Reading substitutions in a minibinder against a bacterial cupin

The target is a bacterial cupin, a member of a protein family built around a small beta barrel.

Target sequence: MSSETGTRDDLPRDDRLYDSENAGTMSPEKMQTKLEKHGHVVTSWNDIGSIELPSSAVATMYKVGLPSNEAAPTVFKMWFPPGCTIEVHTHACDYTEFILAGSQRVGGKWLYPGDVRVGLANRGYGPLVAGPDGASVLVIFATGNWQGIPLDGNDGGTLGTDELTGRFETI

The starting design is a helical minibinder of 63 residues: MLLTIEEMKKVAKAVAKGEEVETPQMSIFAQFIQNWLKNNPKVDPKDMTEEELKDVYKRAILI

Modelled complex:
Amino acid sequence: MSSETGTRDDLPRDDRLYDSENAGTMSPEKMQTKLEKHGHVVTSWNDIGSIELPSSAVATMYKVGLPSNEAAPTVFKMWFPPGCTIEVHTHACDYTEFILAGSQRVGGKWLYPGDVRVGLANRGYGPLVAGPDGASVLVIFATGNWQGIPLDGNDGGTLGTDELTGRFETI
Amino acid sequence: MLLTIEEMKKVAKAVAKGEEVETPQMSIFAQFIQNWLKNNPKVDPKDMTEEELKDVYKRAILI
Repeated sequence: MSSETGTRDDLPRDDRLYDSENAGTMSPEKMQTKLEKHGHVVTSWNDIGSIELPSSAVATMYKVGLPSNEAAPTVFKMWFPPGCTIEVHTHACDYTEFILAGSQRVGGKWLYPGDVRVGLANRGYGPLVAGPDGASVLVIFATGNWQGIPLDGNDGGTLGTDELTGRFETI
Repeated sequence: MLLTIEEMKKVAKAVAKGEEVETPQMSIFAQFIQNWLKNNPKVDPKDMTEEELKDVYKRAILI
């Protein structure tokens, strides 16, 4: 088995099926009310709901804590279909990424379930390529300022020494 | 399904007014707009252009 292809035997897959009857039933307003009243809420990515993005990626997003706290750490659960390619970019806050299923190549290195990537604000990374089985990833941003900033035309982004300098793939 | 331009503009106007939206997809897009506005503070959500709304999507996939 070659790790250079993003394939390993018996890789976990993102085969979670959303229950259409309950999808999106945990709105930010409902979560806010439950947290204020009870101090915690038990929910699921299906109940929170999702949005399709370009290239058929799928995102679920929520805050650590109250939805009304726009500064709170922000959690994304992302599904990237096979071959989905994300250009080099930065974020304005620190973050960490966990591979949950499938595989993802970041720069020149393939990541698999159990791998963790820790990233600093304003440092470029990528490109990111979902493997042949796709990539399910969990990303935790340290603040609410999670927006991706493309490196092209961005005065705040720099590539780290561990990344492919000047070798970007465009989406 | 991606939101249409009409739907995106409807969500942006709801953000401007602090109003709830109809679907979970629209609710998430509203949160994306709110984040986008932090990085584009001179833009009024009720007046967001098609190009700006498409940029919301583009930046949201850069995770």

The site on the target combines hydrophobic strand residues, including Ile51, Leu53, Met61, Phe76 and Phe141, with loops carrying Glu70, Glu87, His89 and Trp146. The binder meets it mainly through its second and third helices and its C-terminal tail. All structures and outcomes here are computed, with effects on binding predicted from modelled interfaces rather than measured.

Each variant is made from the running best, initially the starting design, and compared with it. All substitutions are in the binder, and target residues are always identified as such.

1. The substitutions p.Met1Tyr and p.Glu20His alter two loop residues. Met1 hydrogen-bonds through its backbone to target Glu52, while Glu20 lies against the like charge of target Glu29. The variant ranks about the same and is set aside. Tyr1 keeps the backbone bond and His20 hydrogen-bonds to target Glu29. Removing a repulsion looks helpful, but the pair brings no net gain.

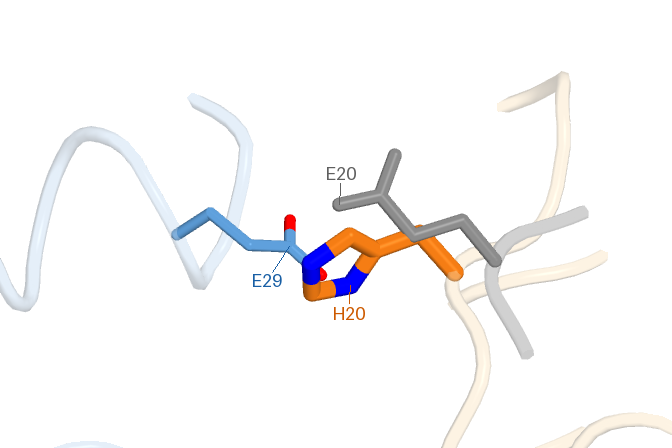
The p.Glu20His substitution beside target Glu29, with the old side chain gray, the new one orange and target residues blue. These views use one predicted model apiece and draw its polar contacts as dashes; the text follows the consensus of the predictions, so the two can differ.

2. In the second helix, p.Gln25Tyr replaces a residue resting on target Ile51, and p.Phe32Val replaces a ring set among target Ile51, Met61, Phe76 and Trp146. This variant ranks far lower, and it cannot be placed reliably on the target. Valine is probably too short to fill the ring's space, although Tyr25 may also contribute.

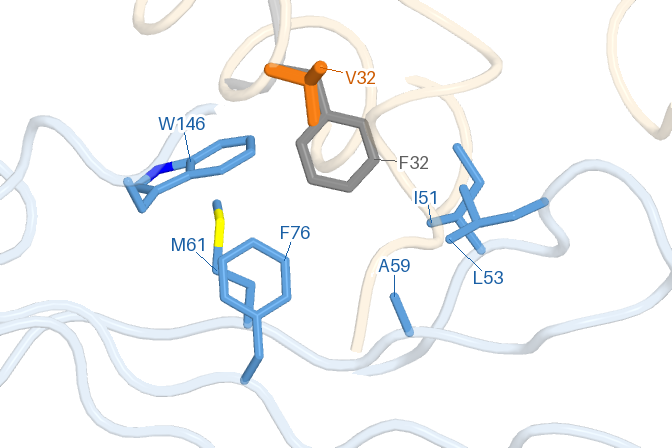
The p.Phe32Val substitution, laid onto the earlier pose, among target Ile51, Met61, Phe76 and Trp146.

3. Here p.Gln25Tyr, again beside target Ile51, accompanies p.Ile63Asn. The terminal Ile63 nestles among target Phe76, Met78, Val139, Phe141 and Trp146. The result ranks far lower, with no dependable bound arrangement. A polar amide would suit this hydrophobic pocket poorly, but Tyr25 is shared with the previous variant and could underlie both losses.

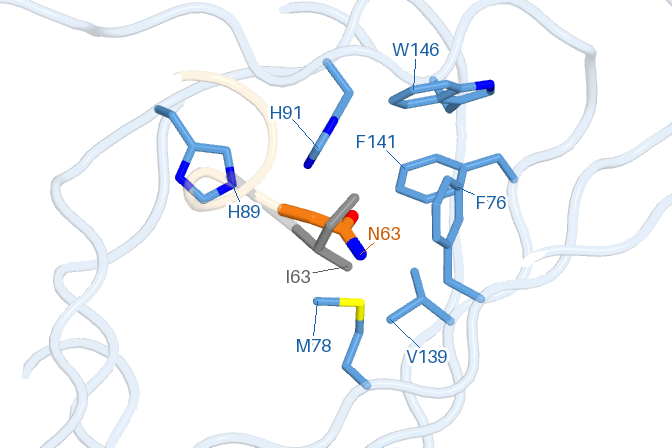
The p.Ile63Asn substitution with target Phe76, Met78, Val139, Phe141 and Trp146.

4. Two tyrosines enter with p.Lys58Tyr and p.Leu62Tyr. Lys58, in the third helix, only grazes target Pro150, while Leu62 in the tail lies against target His89, Gly148 and Pro150. The variant ranks higher and becomes the running best. Tyr58 reaches target Leu164, and Tyr62 contacts target Ile86, His89 and Gly148, with a backbone hydrogen bond to that histidine. The rings plausibly cover more surface, though their contributions cannot be separated.

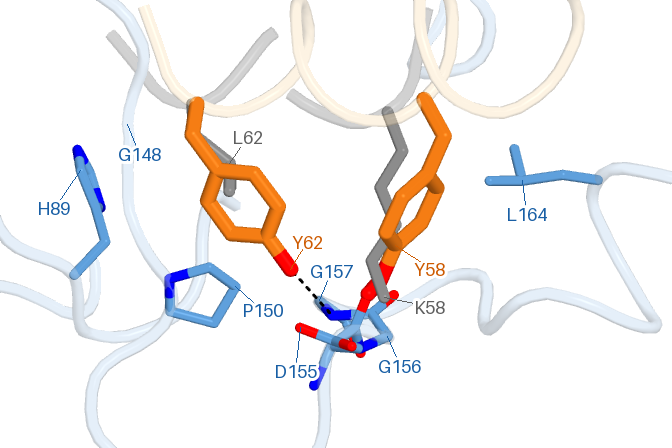
The p.Leu62Tyr and p.Lys58Tyr substitutions near target His89, Gly148, Pro150 and Leu164.

5. Next come p.Met1Arg and p.Ile61Ser. Met1 has its backbone bond to target Glu52, and Ile61, ending the third helix, now leans on target Pro54 and Ser55. The pair ranks higher, and both are carried forward. Arg1 keeps the bond, Ser61 merely brushes the target, and neighboring Ala60 regains a contact with target Trp146. A small residue may let the helix settle better, or arginine may complement the nearby acid, although no salt bridge appears.

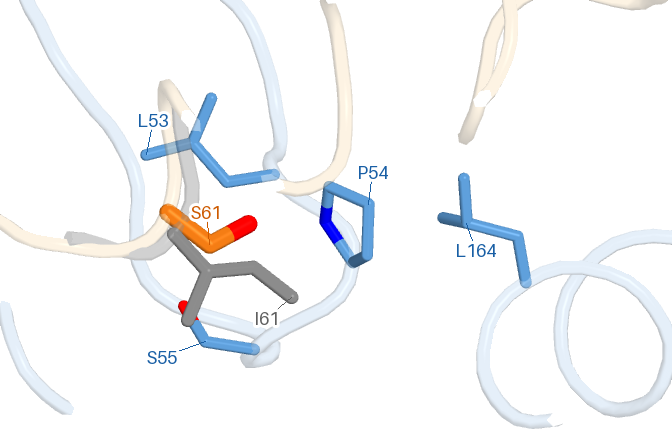
The p.Ile61Ser substitution beside target Leu53, Pro54 and Ser55.

6. With p.Met8Gln and p.Phe32Trp, the changes fall on a first-helix methionine touching target Phe168 and on the ring lodged among target Ile51, Leu53, Met61, Phe76 and Trp146. The design ranks far lower. Gln8 makes no lasting contact, whereas Trp32 keeps the old neighbors and adds target Ala59. The larger ring may crowd the site, or losing methionine may weaken packing at the interface or within the binder.

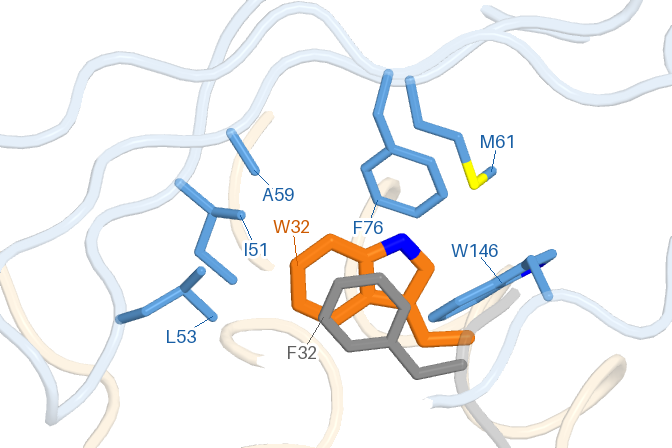
The p.Phe32Trp substitution among target Ile51, Leu53, Ala59, Met61, Phe76 and Trp146.

7. In the second helix, p.Gln34His replaces a residue that scarcely reaches target Glu70. Alongside it, p.Tyr62Leu restores leucine where tyrosine touches target Ile86, Glu87, His89, Gly148 and Pro150. This variant ranks higher and takes over as the running best. His34 hydrogen-bonds to target Glu70, Leu62 keeps most of the packing and makes a backbone bond to target His89, and Tyr58 now bonds to target Glu87. These polar links may explain the gain, and tyrosine at position 62 appears dispensable.

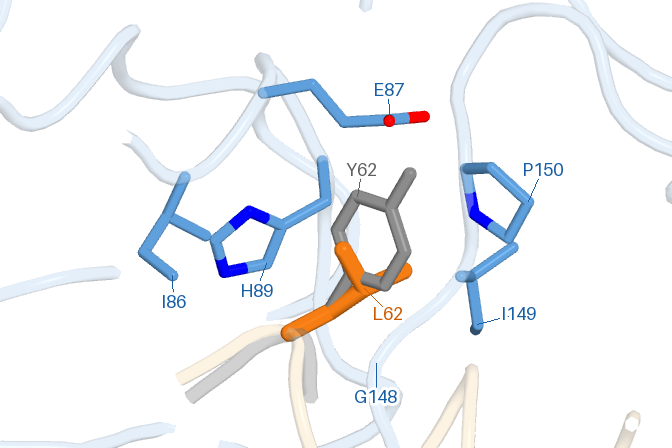
The p.Tyr62Leu substitution beside target Glu87, His89, Gly148 and Pro150.

8. The substitutions p.Leu2His and p.Ala60Val change a loop leucine lying along target Glu52, Leu53 and Pro54, and a third-helix alanine against target Trp146. Together they rank lower. Yet His2 forms hydrogen bonds with target Glu52 and Leu53, and Val60 adds target Phe76. The new bonds may not repay the cost of shedding water, or branched valine may sit poorly in the helix. Tyr57 also loses touch with target Ile51.

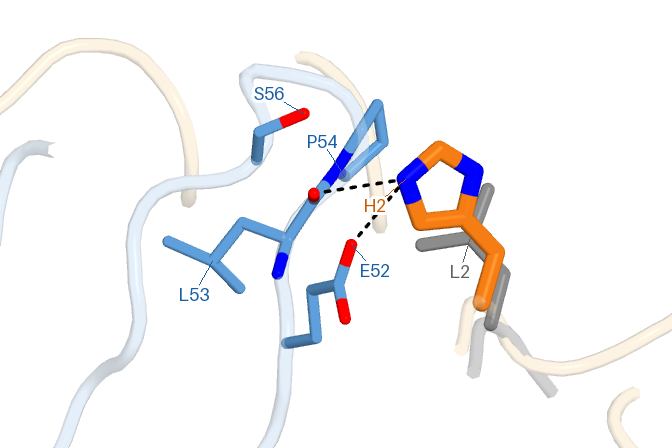
The p.Leu2His substitution along target Glu52, Leu53 and Pro54.

9. This variant combines p.Ile28Arg with p.Ser61Phe. Ile28, in the second helix, covers target Ser50, Ile51 and Met61, and Ser61 now rests on target Leu53. It ranks far lower. The binder adopts a different pose, with Arg28 bonding to target Gln147 and touching target Leu159 and Leu164, and Phe61 meeting target Pro54. A charge on a largely hydrophobic patch, bulk at position 61, or both could displace it.

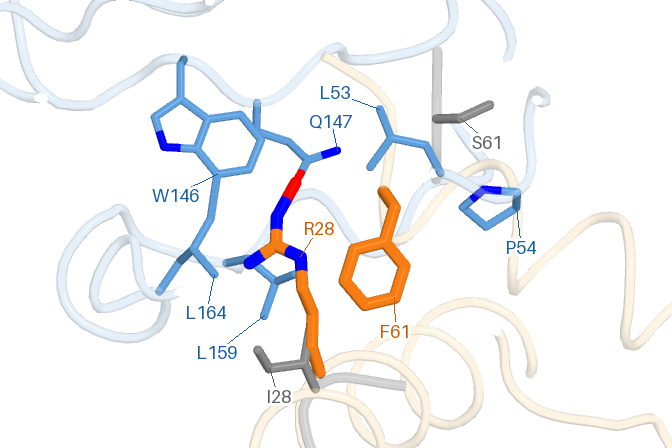
The p.Ile28Arg and p.Ser61Phe substitutions, with the old binder laid onto the new pose, near target Pro54, Gln147, Leu159 and Leu164.

10. Both p.Ile28Tyr and p.Asn35Ile lie in the second helix, where Ile28 touches target Ser50, Ile51 and Met61, and Asn35 rests on target Trp146 and bonds to its backbone. The outcome is a lower rank. Tyr28 keeps its neighbors and bonds to the backbone of target Gly49 and Met61, while Ile35 packs against target Trp146 and Gln147 without the hydrogen bond. Glu20, Pro24 and Phe29 lose contacts, suggesting a less favorably seated helix.

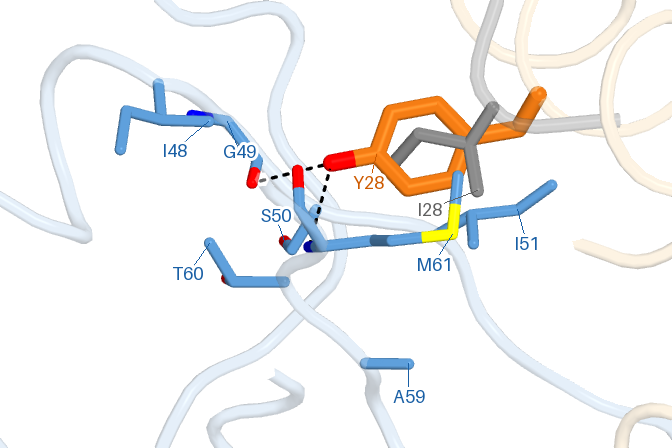
The p.Ile28Tyr substitution near target Gly49, Ser50, Ile51 and Met61.

11. The same helix receives p.Pro24Tyr and p.Asn35His, replacing a proline against target Gly24 and the asparagine bonded to target Trp146. The variant ranks lower. Tyr24 extends to target Ile48 and Gly49, His35 bonds to the backbone of target Gly144 instead, and Asn39 loses its bond to target Asn145. Both replacements of Asn35 accompany a decline, hinting that its geometry matters, though neither is tested alone.

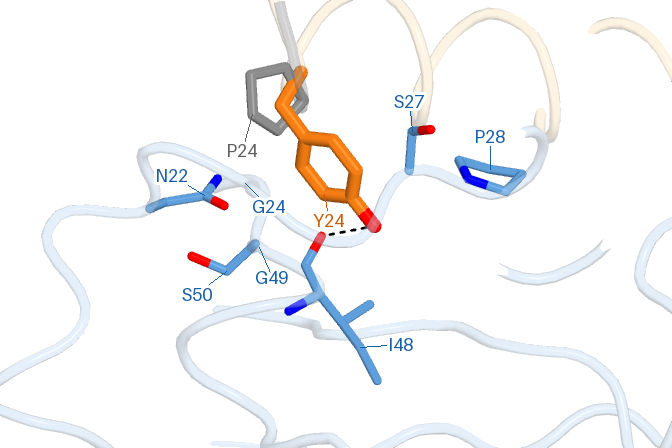
The p.Pro24Tyr substitution near target Gly24, Ile48 and Gly49.

12. Next, p.Gln31Met changes a second-helix residue on target Met61, and p.Leu62Lys changes the leucine against target Glu87, His89, Gly148 and Pro150. The pair ranks lower. Met31 keeps the same partner. Lys62 forms a salt bridge with target Glu87 but leaves target Pro150, and Tyr58 loses its hold on that glutamate. The bridge may cost more in displaced contacts than it supplies.

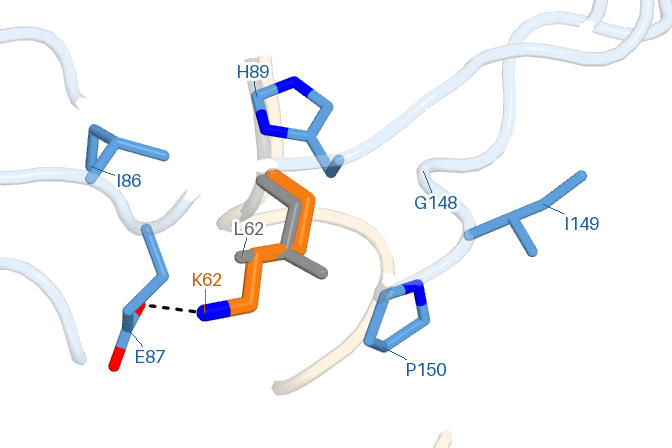
The p.Leu62Lys substitution beside target Glu87, His89 and Pro150.

13. The substitutions p.Lys38Phe and p.Ser61Ile replace a second-helix lysine resting on target Glu70 and the serine beside target Leu53. This design ranks lower. Phe38 turns to target Asn145, and Ile61 again meets target Pro54 and Ser55. Taken with variant 5, this suggests a preference for a small residue at position 61, though the lost lysine could also matter.

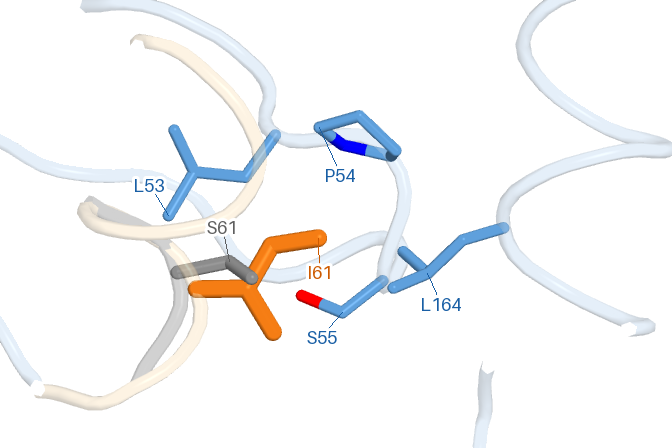
The p.Ser61Ile substitution beside target Leu53, Pro54 and Ser55.

14. Now p.Lys38Phe, at the contact with target Glu70, is paired with p.Ile28Leu, over target Ser50, Ile51 and Met61. The rank is essentially unchanged, and the running best stays. Leu28 preserves those contacts, and Phe38 again meets target Asn145. Unless their effects cancel, both are tolerated, which points to Ile61 as the likelier liability in variant 13.

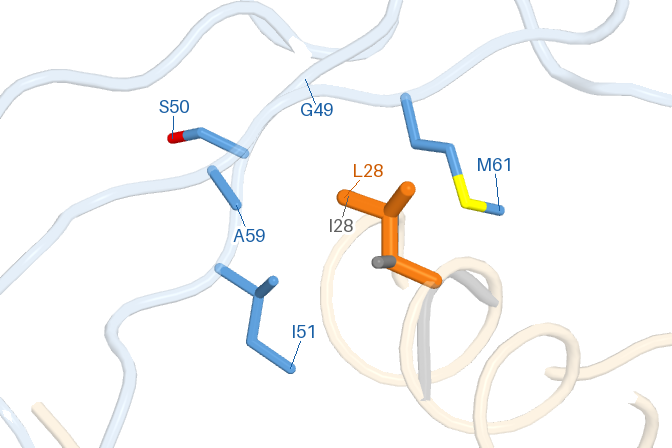
The p.Ile28Leu substitution over target Ser50, Ile51 and Met61.

15. At opposite ends of the chain, p.Arg1Lys alters the residue whose backbone bonds to target Glu52, and p.Leu62Glu alters the leucine beside target Glu87 and His89. The variant ranks far lower, and its placement is too uncertain to read contacts. Since the first substitution conserves charge, the likelier cause is trading hydrophobic packing for an acid next to target Glu87.

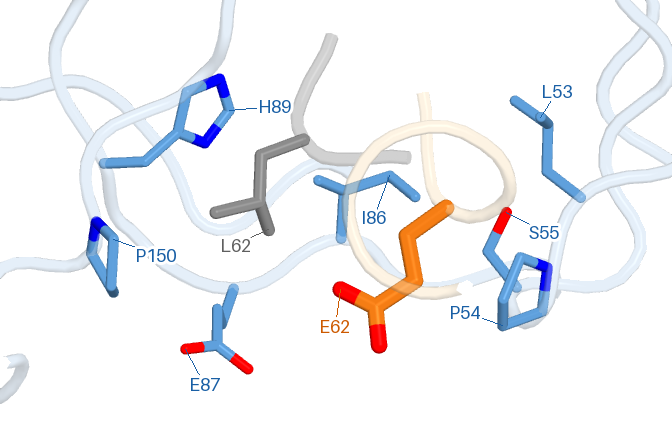
The p.Leu62Glu substitution, laid onto the earlier pose, near target Glu87, His89 and Pro150.

16. Here p.Gln31Met, on target Met61, joins p.Tyr57Leu in the third helix. Tyr57 spans target Ile51, Leu53 and Pro54 and bonds to the backbone of target Glu52. The result ranks lower. Met31 adds target Pro28, but Leu57 retains only target Pro54. Losing the ring's reach and hydrogen bond is a plausible cause, although Met31 also appears in the lower-ranked variant 12.

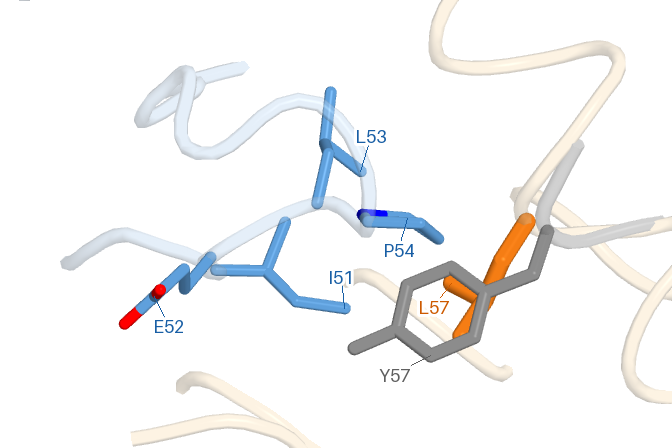
The p.Tyr57Leu substitution along target Ile51, Glu52, Leu53 and Pro54.

The overall best is variant 7, which carries p.Met1Arg, p.Gln34His, p.Lys58Tyr and p.Ile61Ser. It ranks far higher than the starting design, and its interface is predicted with confidence.

Final sequence: RLLTIEEMKKVAKAVAKGEEVETPQMSIFAQFIHNWLKNNPKVDPKDMTEEELKDVYYRASLI

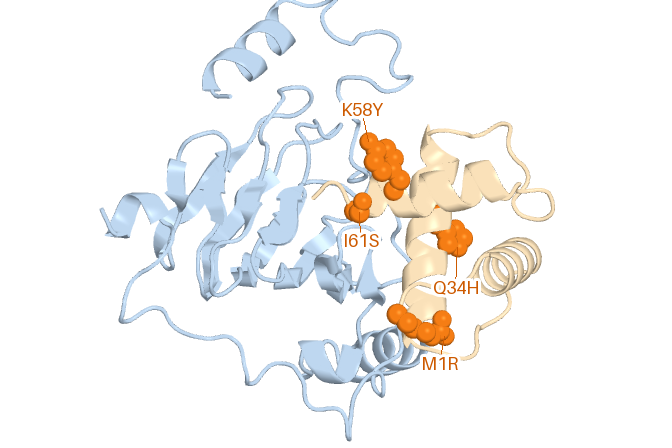
The whole final complex, with the target pale blue, the binder pale orange and side chains that differ from the start as orange spheres.

Against this target, the predictions favor closely fitted hydrophobic side chains at the center of the interface. These are phenylalanine at binder position 32, isoleucine or leucine at 28, and Ile63 in the pocket lined by target Phe76, Met78 and Phe141. Leu2 and Tyr57 cover the stretch around target Leu53, while Leu62 lies against target His89. Around this core, the favored design makes hydrogen bonds from His34 to target Glu70, from Asn35 to the backbone of target Trp146, and from Tyr58 to target Glu87. It keeps positions 60 and 61 small.

Because the substitutions come in pairs, these individual preferences remain inferences. Within that limit, the predictions disfavor shrinking or enlarging Phe32, placing tyrosine at 25, putting a charge at 28 or 62, and making position 63 polar. They also disfavor gaining a hydrogen bond or salt bridge at the expense of packing that is already in place.